Client: The target is profilin from Neobatrachia: MSWNDYINNFVDGTVCTDAVILSLSPPHGVWAGHSSGNLCSVTAQEITPLISKDRNQLFINGIVLGGVKCSVLRDLWNEDSQQCLDARTKSSDGGTTFNIHMVRTNQAIVILKGGNGIHGGQLSQKCFDTIKYLRGVGY

The starting antibody Fv is: VH: EVKLDETGGGLVQPGRPMKLSCVASGFTFSKYNMNWVRQSPEKGLEWVAQILPYKGSSETYYSDSVKGRFTISRDDSKSSVYLQMNNLRAEDMGIYYCTSGQPALKYWGQGTLVTVSA VL: DVVMTQTPLSLPVSLGDQASISCRSSQSLSNKFGLNLLHWYLQKPGQSPKLLIYKISERASGVPDRFSGSGSGTDFTLKISRVEAEDLGVYFCSQRIYYPFTFGGGTKLEIK

Modelled complex:
Amino acid sequence: MSWNDYINNFVDGTVCTDAVILSLSPPHGVWAGHSSGNLCSVTAQEITPLISKDRNQLFINGIVLGGVKCSVLRDLWNEDSQQCLDARTKSSDGGTTFNIHMVRTNQAIVILKGGNGIHGGQLSQKCFDTIKYLRGVGY
Amino acid sequence: EVKLDETGGGLVQPGRPMKLSCVASGFTFSKYNMNWVRQSPEKGLEWVAQILPYKGSSETYYSDSVKGRFTISRDDSKSSVYLQMNNLRAEDMGIYYCTSGQPALKYWGQGTLVTVSA
Amino acid sequence: DVVMTQTPLSLPVSLGDQASISCRSSQSLSNKFGLNLLHWYLQKPGQSPKLLIYKISERASGVPDRFSGSGSGTDFTLKISRVEAEDLGVYFCSQRIYYPFTFGGGTKLEIK
């Protein structure tokens, strides 16, 4: 299975509506993403704060993913057993907002966007086997 | 300098248990997968078990030849990984290495010999 | 299980010769993410295995450039351009893409 195959397995249109896989190392190149979503447009500049040691700035400033502003809900990026972060999109006009689950391995970052009413735990479950595998092989 | 130091090997009768220990230093133990790999003249190098870094619950993997008989565990506060081996068989005989590194096994201990003999 | 088959089992050489060791997998190693997690180890007499090449072609720290790795799919090769005395020992290939992780049977590099 290619990286694109894993994106296609994540994005089911209900639980997960958008996904991207990118390099943890600079310049944070995108390896695969859902072509009709915005996460595949994520930039190195958007990712750089995510991997910074100054975690307070994430809560103060929020994050931007593929041009979409998000608030950070929970930061477990530096927790050895979780290495993840949960966020929620901001709405400029009061529309629906969506949960974001971000998780890292040794080489990759996986970002999933939830559908309406989907919680971060459901997104975590969606990529659990993939993340466990990548961590087990040291990727 | 990274060091992995295995202990606990020796002579054991078939059907009996044995526990191996490995103490690590020189790296942030809590961030690394830990593995056991064994070596025998008949079978060469065989991966035995792996434990992922995880606080609260551990993710473990086993080769089919040891599932149900062997248990890998870790104690991050002691920078140690363990292999509990129950119901040992002649085919379990060999040198047992504690290993780590990602993505390849860069770090190996000196090994501890397990001899299974009646 | 992915079976890793090495040839030859024994490779007698003279110092200064080129050596080539083959490793074949029972199924393609490129089918899962293209991770290239095929590694080579050298075990010298009385020592533990030591990482030589990782991810098919990347030399581990301190490994001389006379060692090179190549291959894809099911066929992988380790080459030593000019064999030196410290290169003698048993070479193992290893795949860490499919559980269980597996090793080749070894190739003993020895003096004629």

Consultant: Every structure and binding effect discussed here is computed rather than measured.

Client: What does L:N31D + L:F33L do? I number each chain sequentially, with H: for heavy, L: for light and no prefix for the target.

Consultant: Both CDR-L1 residues form backbone hydrogen bonds with M1. L:F33 also bonds to W3 and lies against W3, Y6, Y133 and L134. The variant outperforms the start in silico and is carried forward. The M1 bonds survive, while leucine touches S2, W3 and Y6, giving up the rest. A smaller hydrophobic group may suit this spot, but neither replacement can be credited alone.

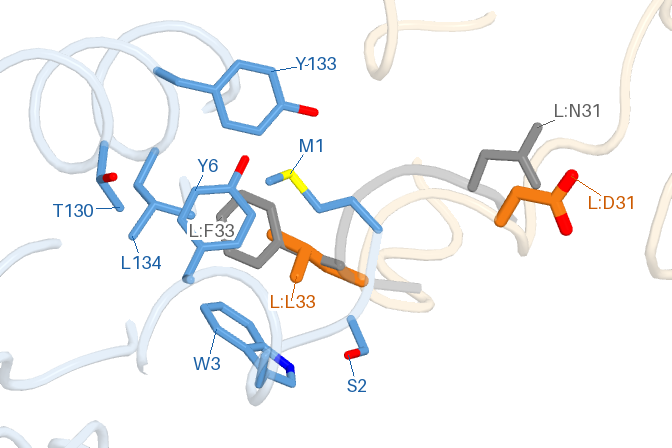
L:N31D + L:F33L near M1, W3 and Y6, with old side chains gray, new ones orange and target residues blue. Dashes in these pictures mark polar contacts in a single prediction; the text counts only contacts that most of the models share.

Client: What about H:K55Q + L:L35F?

Consultant: H:K55, in CDR-H2, bonds to the D80 backbone and touches S81 and the like-charged R135. L:L35 rests against Y133 and Y139. This is a far poorer predicted binder than the best design so far. No reliable pose emerges, so any benefit from easing charge repulsion is hidden. Phenylalanine may crowd the tyrosines, though either replacement could be responsible.

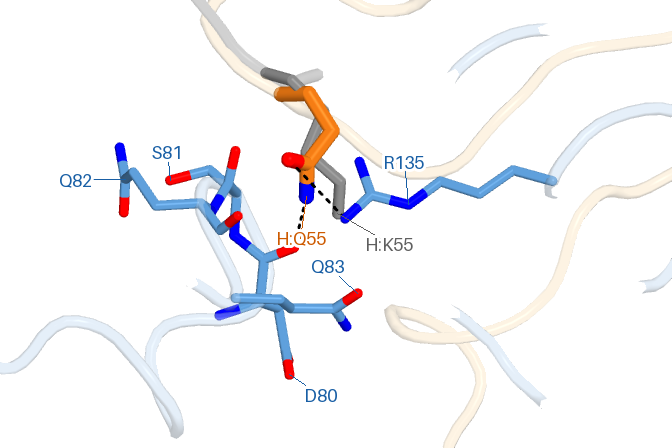
H:K55Q beside D80, S81 and R135.

Client: And H:P53T?

Consultant: This CDR-H2 proline makes no consistent target contact. Replacing it is predicted to boost binding greatly, and the variant becomes the best design so far. Threonine only grazes D80 and S81, but neighbouring H:Y54 gains F128 and I131, while H:K55 loses its bond to D80. Removing proline's backbone constraint probably lets the loop settle against that hydrophobic helix surface.

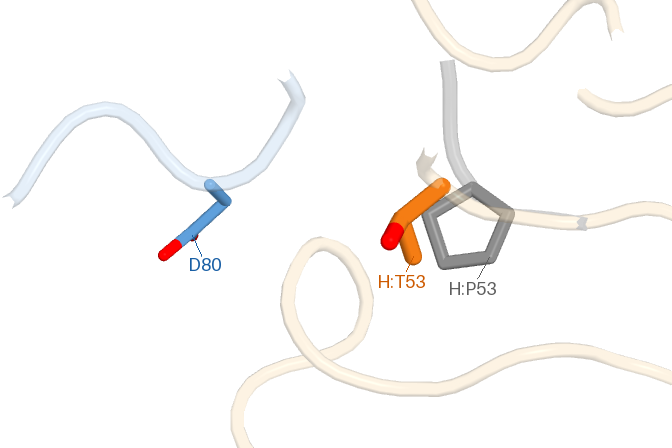
H:P53T near D80.

Client: Next door, what happens with H:L52T?

Consultant: The leucine lies against K132, R135 and G136. The modelled interaction gets much weaker. Threonine just brushes G136, and H:Y54 loses I131 and K132. Leucine's nonpolar reach seems to cover this helix and support the surrounding loop.

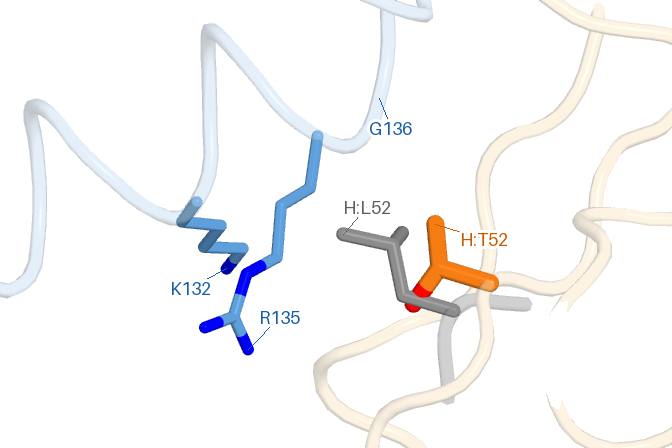
H:L52T with K132, R135 and G136.

Client: How does L:D31Y fare?

Consultant: The aspartate holds M1 through a backbone hydrogen bond. The variant underperforms in silico. Tyrosine keeps that bond and its ring adds no contact, while H:T60 loses a backbone bond to K132. The local contacts leave the decline unexplained.

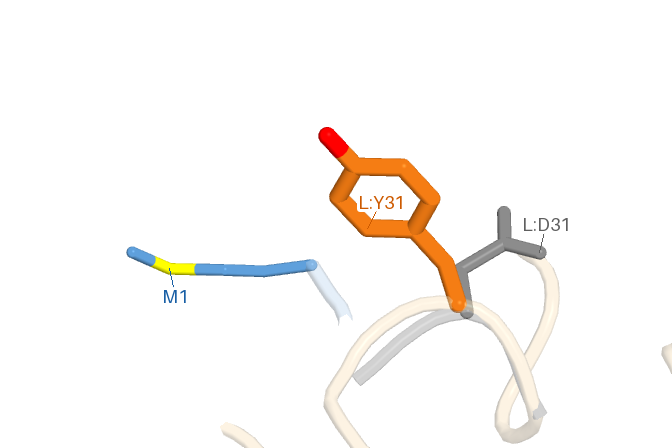
L:D31Y beside M1.

Client: And L:L37W?

Consultant: This CDR-L1 leucine sits against V137. The replacement is predicted to diminish binding sharply. The complex has no dependable pose, perhaps because tryptophan is too bulky for the space beside that valine.

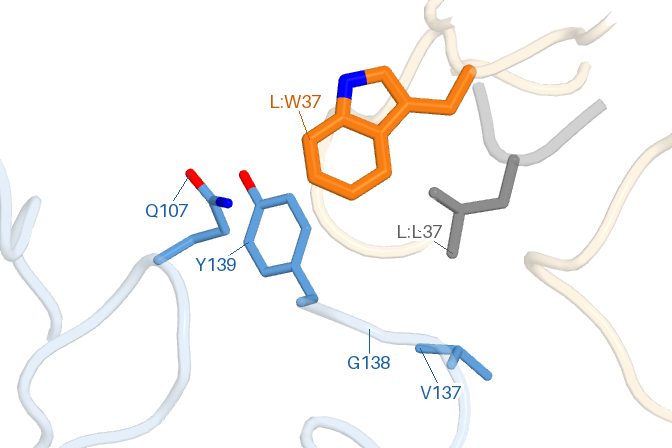
L:L37W near V137, G138 and Y139.

Client: What comes of H:Y54F + H:E59R?

Consultant: H:Y54 lies along F128, I131, K132 and R135. H:E59 touches F128 and forms a salt bridge with K132. The pair gives a poorer predicted binder. Arginine finds no stable contact, and phenylalanine shifts toward D80 through Q83, keeping R135. Reversing the charge beside K132 is a plausible cause, although the missing hydroxyl may also matter.

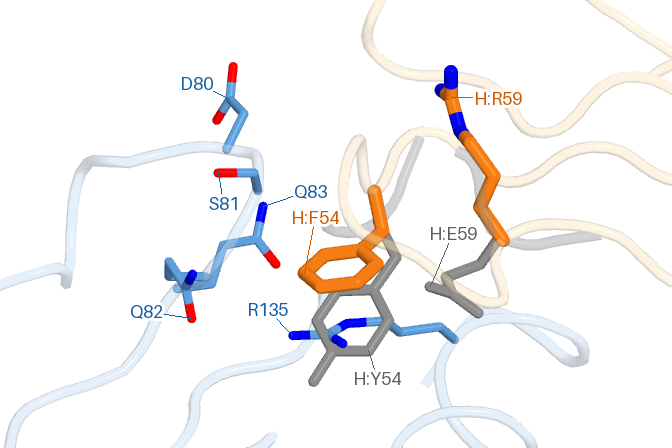
H:Y54F + H:E59R near D80, S81 and R135, with the old binder laid onto the new pose.

Client: Then H:L52F + L:L33F?

Consultant: H:L52 covers K132, R135 and G136, and L:L33 meets M1, S2, W3 and Y6. This variant underperforms badly in silico. L:F33 regains Y133 and L134, but H:F52 loses R135, and H:Y54 leaves F128 and I131. The ring at H:52 may displace the loop, though the two effects cannot be separated.

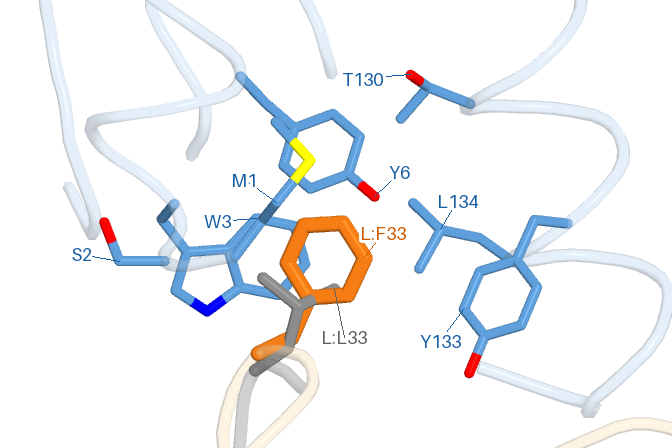
L:L33F among W3, Y6, Y133 and L134.

Client: What about H:K31Y + L:K32T?

Consultant: H:K31, in CDR-H1, forms a salt bridge with D80. L:K32 hydrogen-bonds to Y6 and leans on Y133. The modelled interaction becomes far weaker. Tyrosine bonds to the N78 backbone instead, and threonine to those of M1 and S2. These bonds apparently cannot make up for the lysines' charge and reach, but the share of each is unknown.

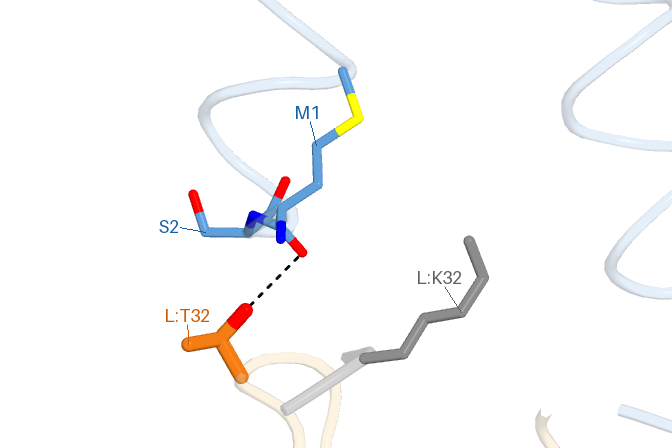
L:K32T near M1 and S2, with the old binder laid onto the new pose.

Client: And H:Q50K + L:L33T?

Consultant: H:Q50 touches G136 and bonds to its backbone, while L:L33 sits by W3 and Y6. Together the replacements are predicted to diminish binding greatly. No trustworthy pose results. Burying a lysine could be costly, as could placing polar threonine against aromatic rings.

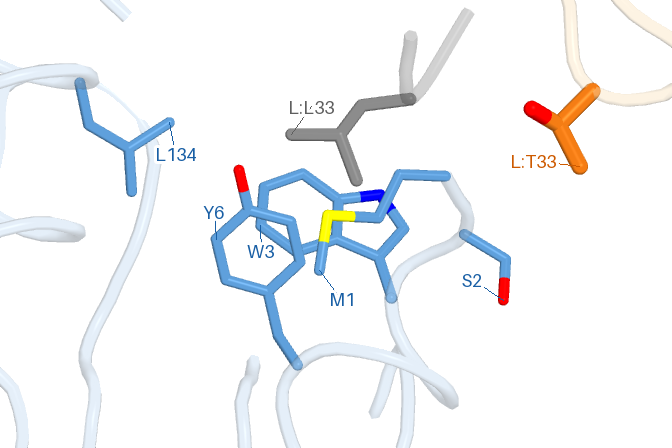
L:L33T near W3 and Y6, with the variant laid onto the earlier design's pose.

Client: What does H:G56D do?

Consultant: This CDR-H2 glycine bonds to S81 through its backbone. The variant is a much poorer predicted binder. Aspartate touches K132 and gains a salt bridge with R135, yet the S81 bond goes, and H:S30 loses D80. The loop probably depends on a backbone shape that glycine adopts easily, and the new charge pair does not compensate.

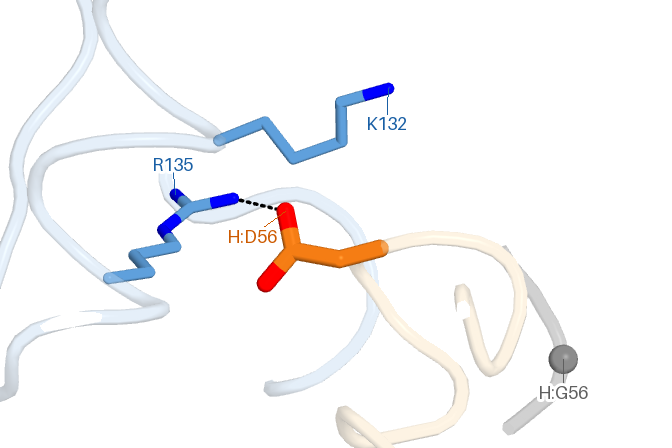
H:G56D with K132 and R135, the old binder laid onto the new pose.

Client: How about H:Y54L?

Consultant: The tyrosine spans F128, I131, K132 and R135. With leucine, the modelled interaction gets weaker. The I131 contact disappears, and H:K55 loses S124 and F128. Tyrosine's longer, flatter side chain likely covers this helix face better.

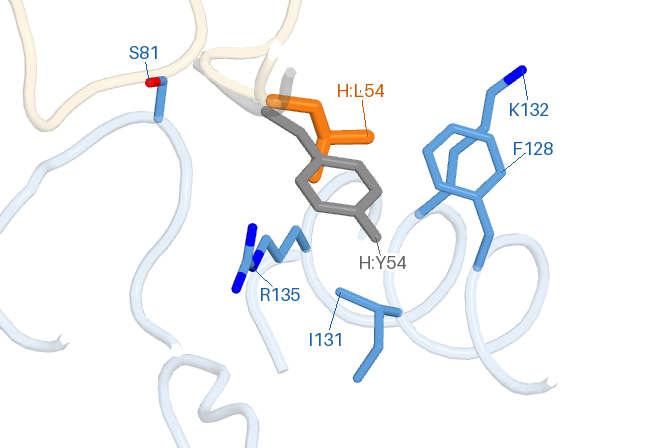
H:Y54L against F128, I131, K132 and R135.

Client: And H:N33D + L:L33V?

Consultant: H:N33, in CDR-H1, bonds to the R135 backbone. L:L33 meets M1, S2, W3 and Y6. The variant underperforms by a wide margin in silico. Valine keeps leucine's partners, whereas aspartate loses the bond and scarcely reaches R135. That casts suspicion on aspartate, which cannot donate a hydrogen bond to a backbone carbonyl, without clearing valine.

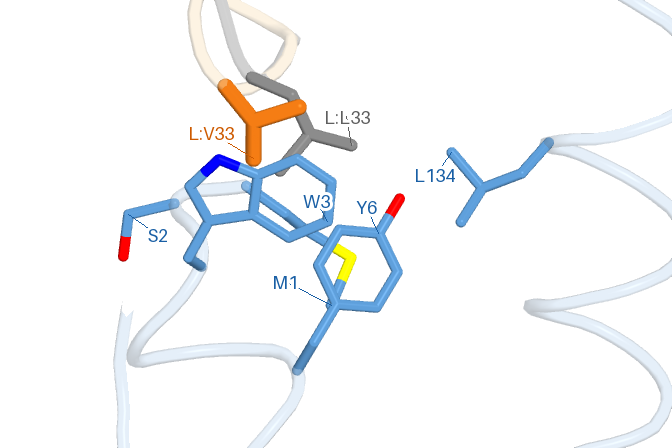
L:L33V beside M1, S2, W3 and Y6.

Client: What happens with H:T53I?

Consultant: Threonine only skims D80 and S81. Isoleucine is predicted to diminish binding. It brushes those residues and Q83, while H:E59 and H:T60 lose contacts with K132. A larger, nonpolar group may sit less comfortably beside this polar loop.

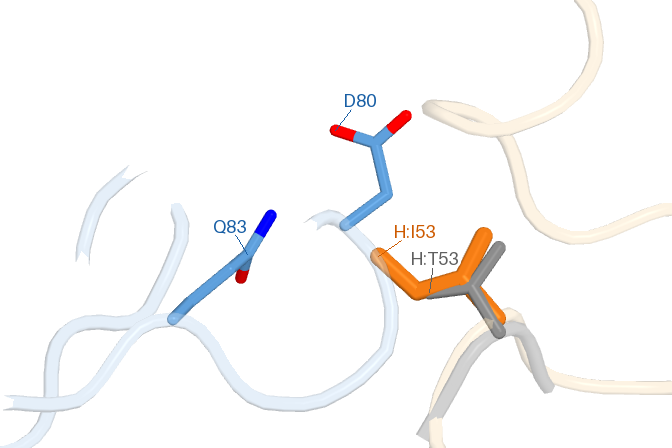
H:T53I near D80 and Q83.

Client: And H:T53H + H:S57H?

Consultant: Both CDR-H2 residues lightly touch S81, and H:T53 also grazes D80. The result is a poorer predicted binder. H:H53 gains a bond to the D80 backbone, but H:H57 has no lasting contact, and the H:T60 bond to K132 is lost. The added bulk of either ring may nudge the loop out of place.

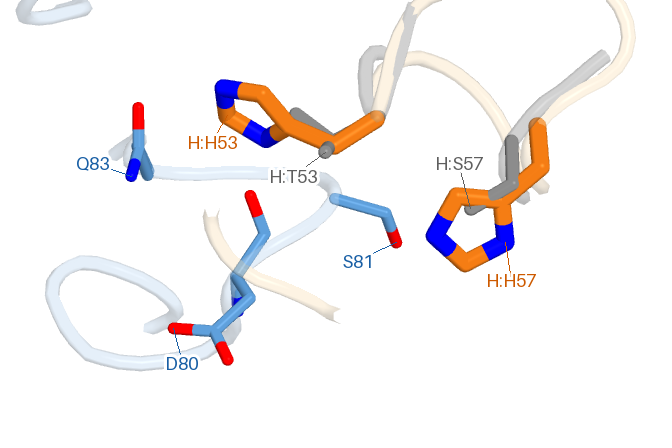
H:T53H + H:S57H near D80, S81 and Q83.

Client: Which design comes out best overall?

Consultant: The one carrying L:N31D + L:F33L + H:P53T, a far better predicted binder than the start, with a confidently modelled interface. Its sequence is: VH: EVKLDETGGGLVQPGRPMKLSCVASGFTFSKYNMNWVRQSPEKGLEWVAQILTYKGSSETYYSDSVKGRFTISRDDSKSSVYLQMNNLRAEDMGIYYCTSGQPALKYWGQGTLVTVSA VL: DVVMTQTPLSLPVSLGDQASISCRSSQSLSDKLGLNLLHWYLQKPGQSPKLLIYKISERASGVPDRFSGSGSGTDFTLKISRVEAEDLGVYFCSQRIYYPFTFGGGTKLEIK

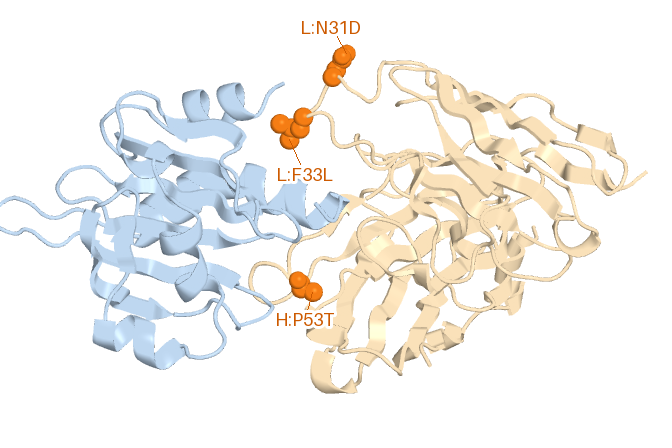
The final complex, with the target pale blue, the binder pale orange and side chains that differ from the start as orange spheres.

Client: So what does this target want from a binder?

Consultant: The predictions favor a CDR-H2 loop fitted against the helix from F128 to G136. That means leucine at H:52 and tyrosine at H:54 for nonpolar contact, with small, polar threonine at H:53 and glycine at H:56 apparently shaping the loop.

Around it, they favor acidic H:E59 facing K132, basic H:K31 facing D80, and neutral amides at H:33 and H:50 bonding to the R135 and G136 backbone. On the light chain, they favor aspartate over tyrosine at L:31, lysine at L:32, and mid-sized leucines at L:33, L:35 and L:37 against W3, Y6, Y133, V137 and Y139. Of these preferences, only those at H:52, H:53, H:54, H:56, L:31 and L:37 rest on single replacements.

They argue against proline at H:53, bulk at L:37, shortening H:52 or H:54, and trading the loop's fit for a new salt bridge.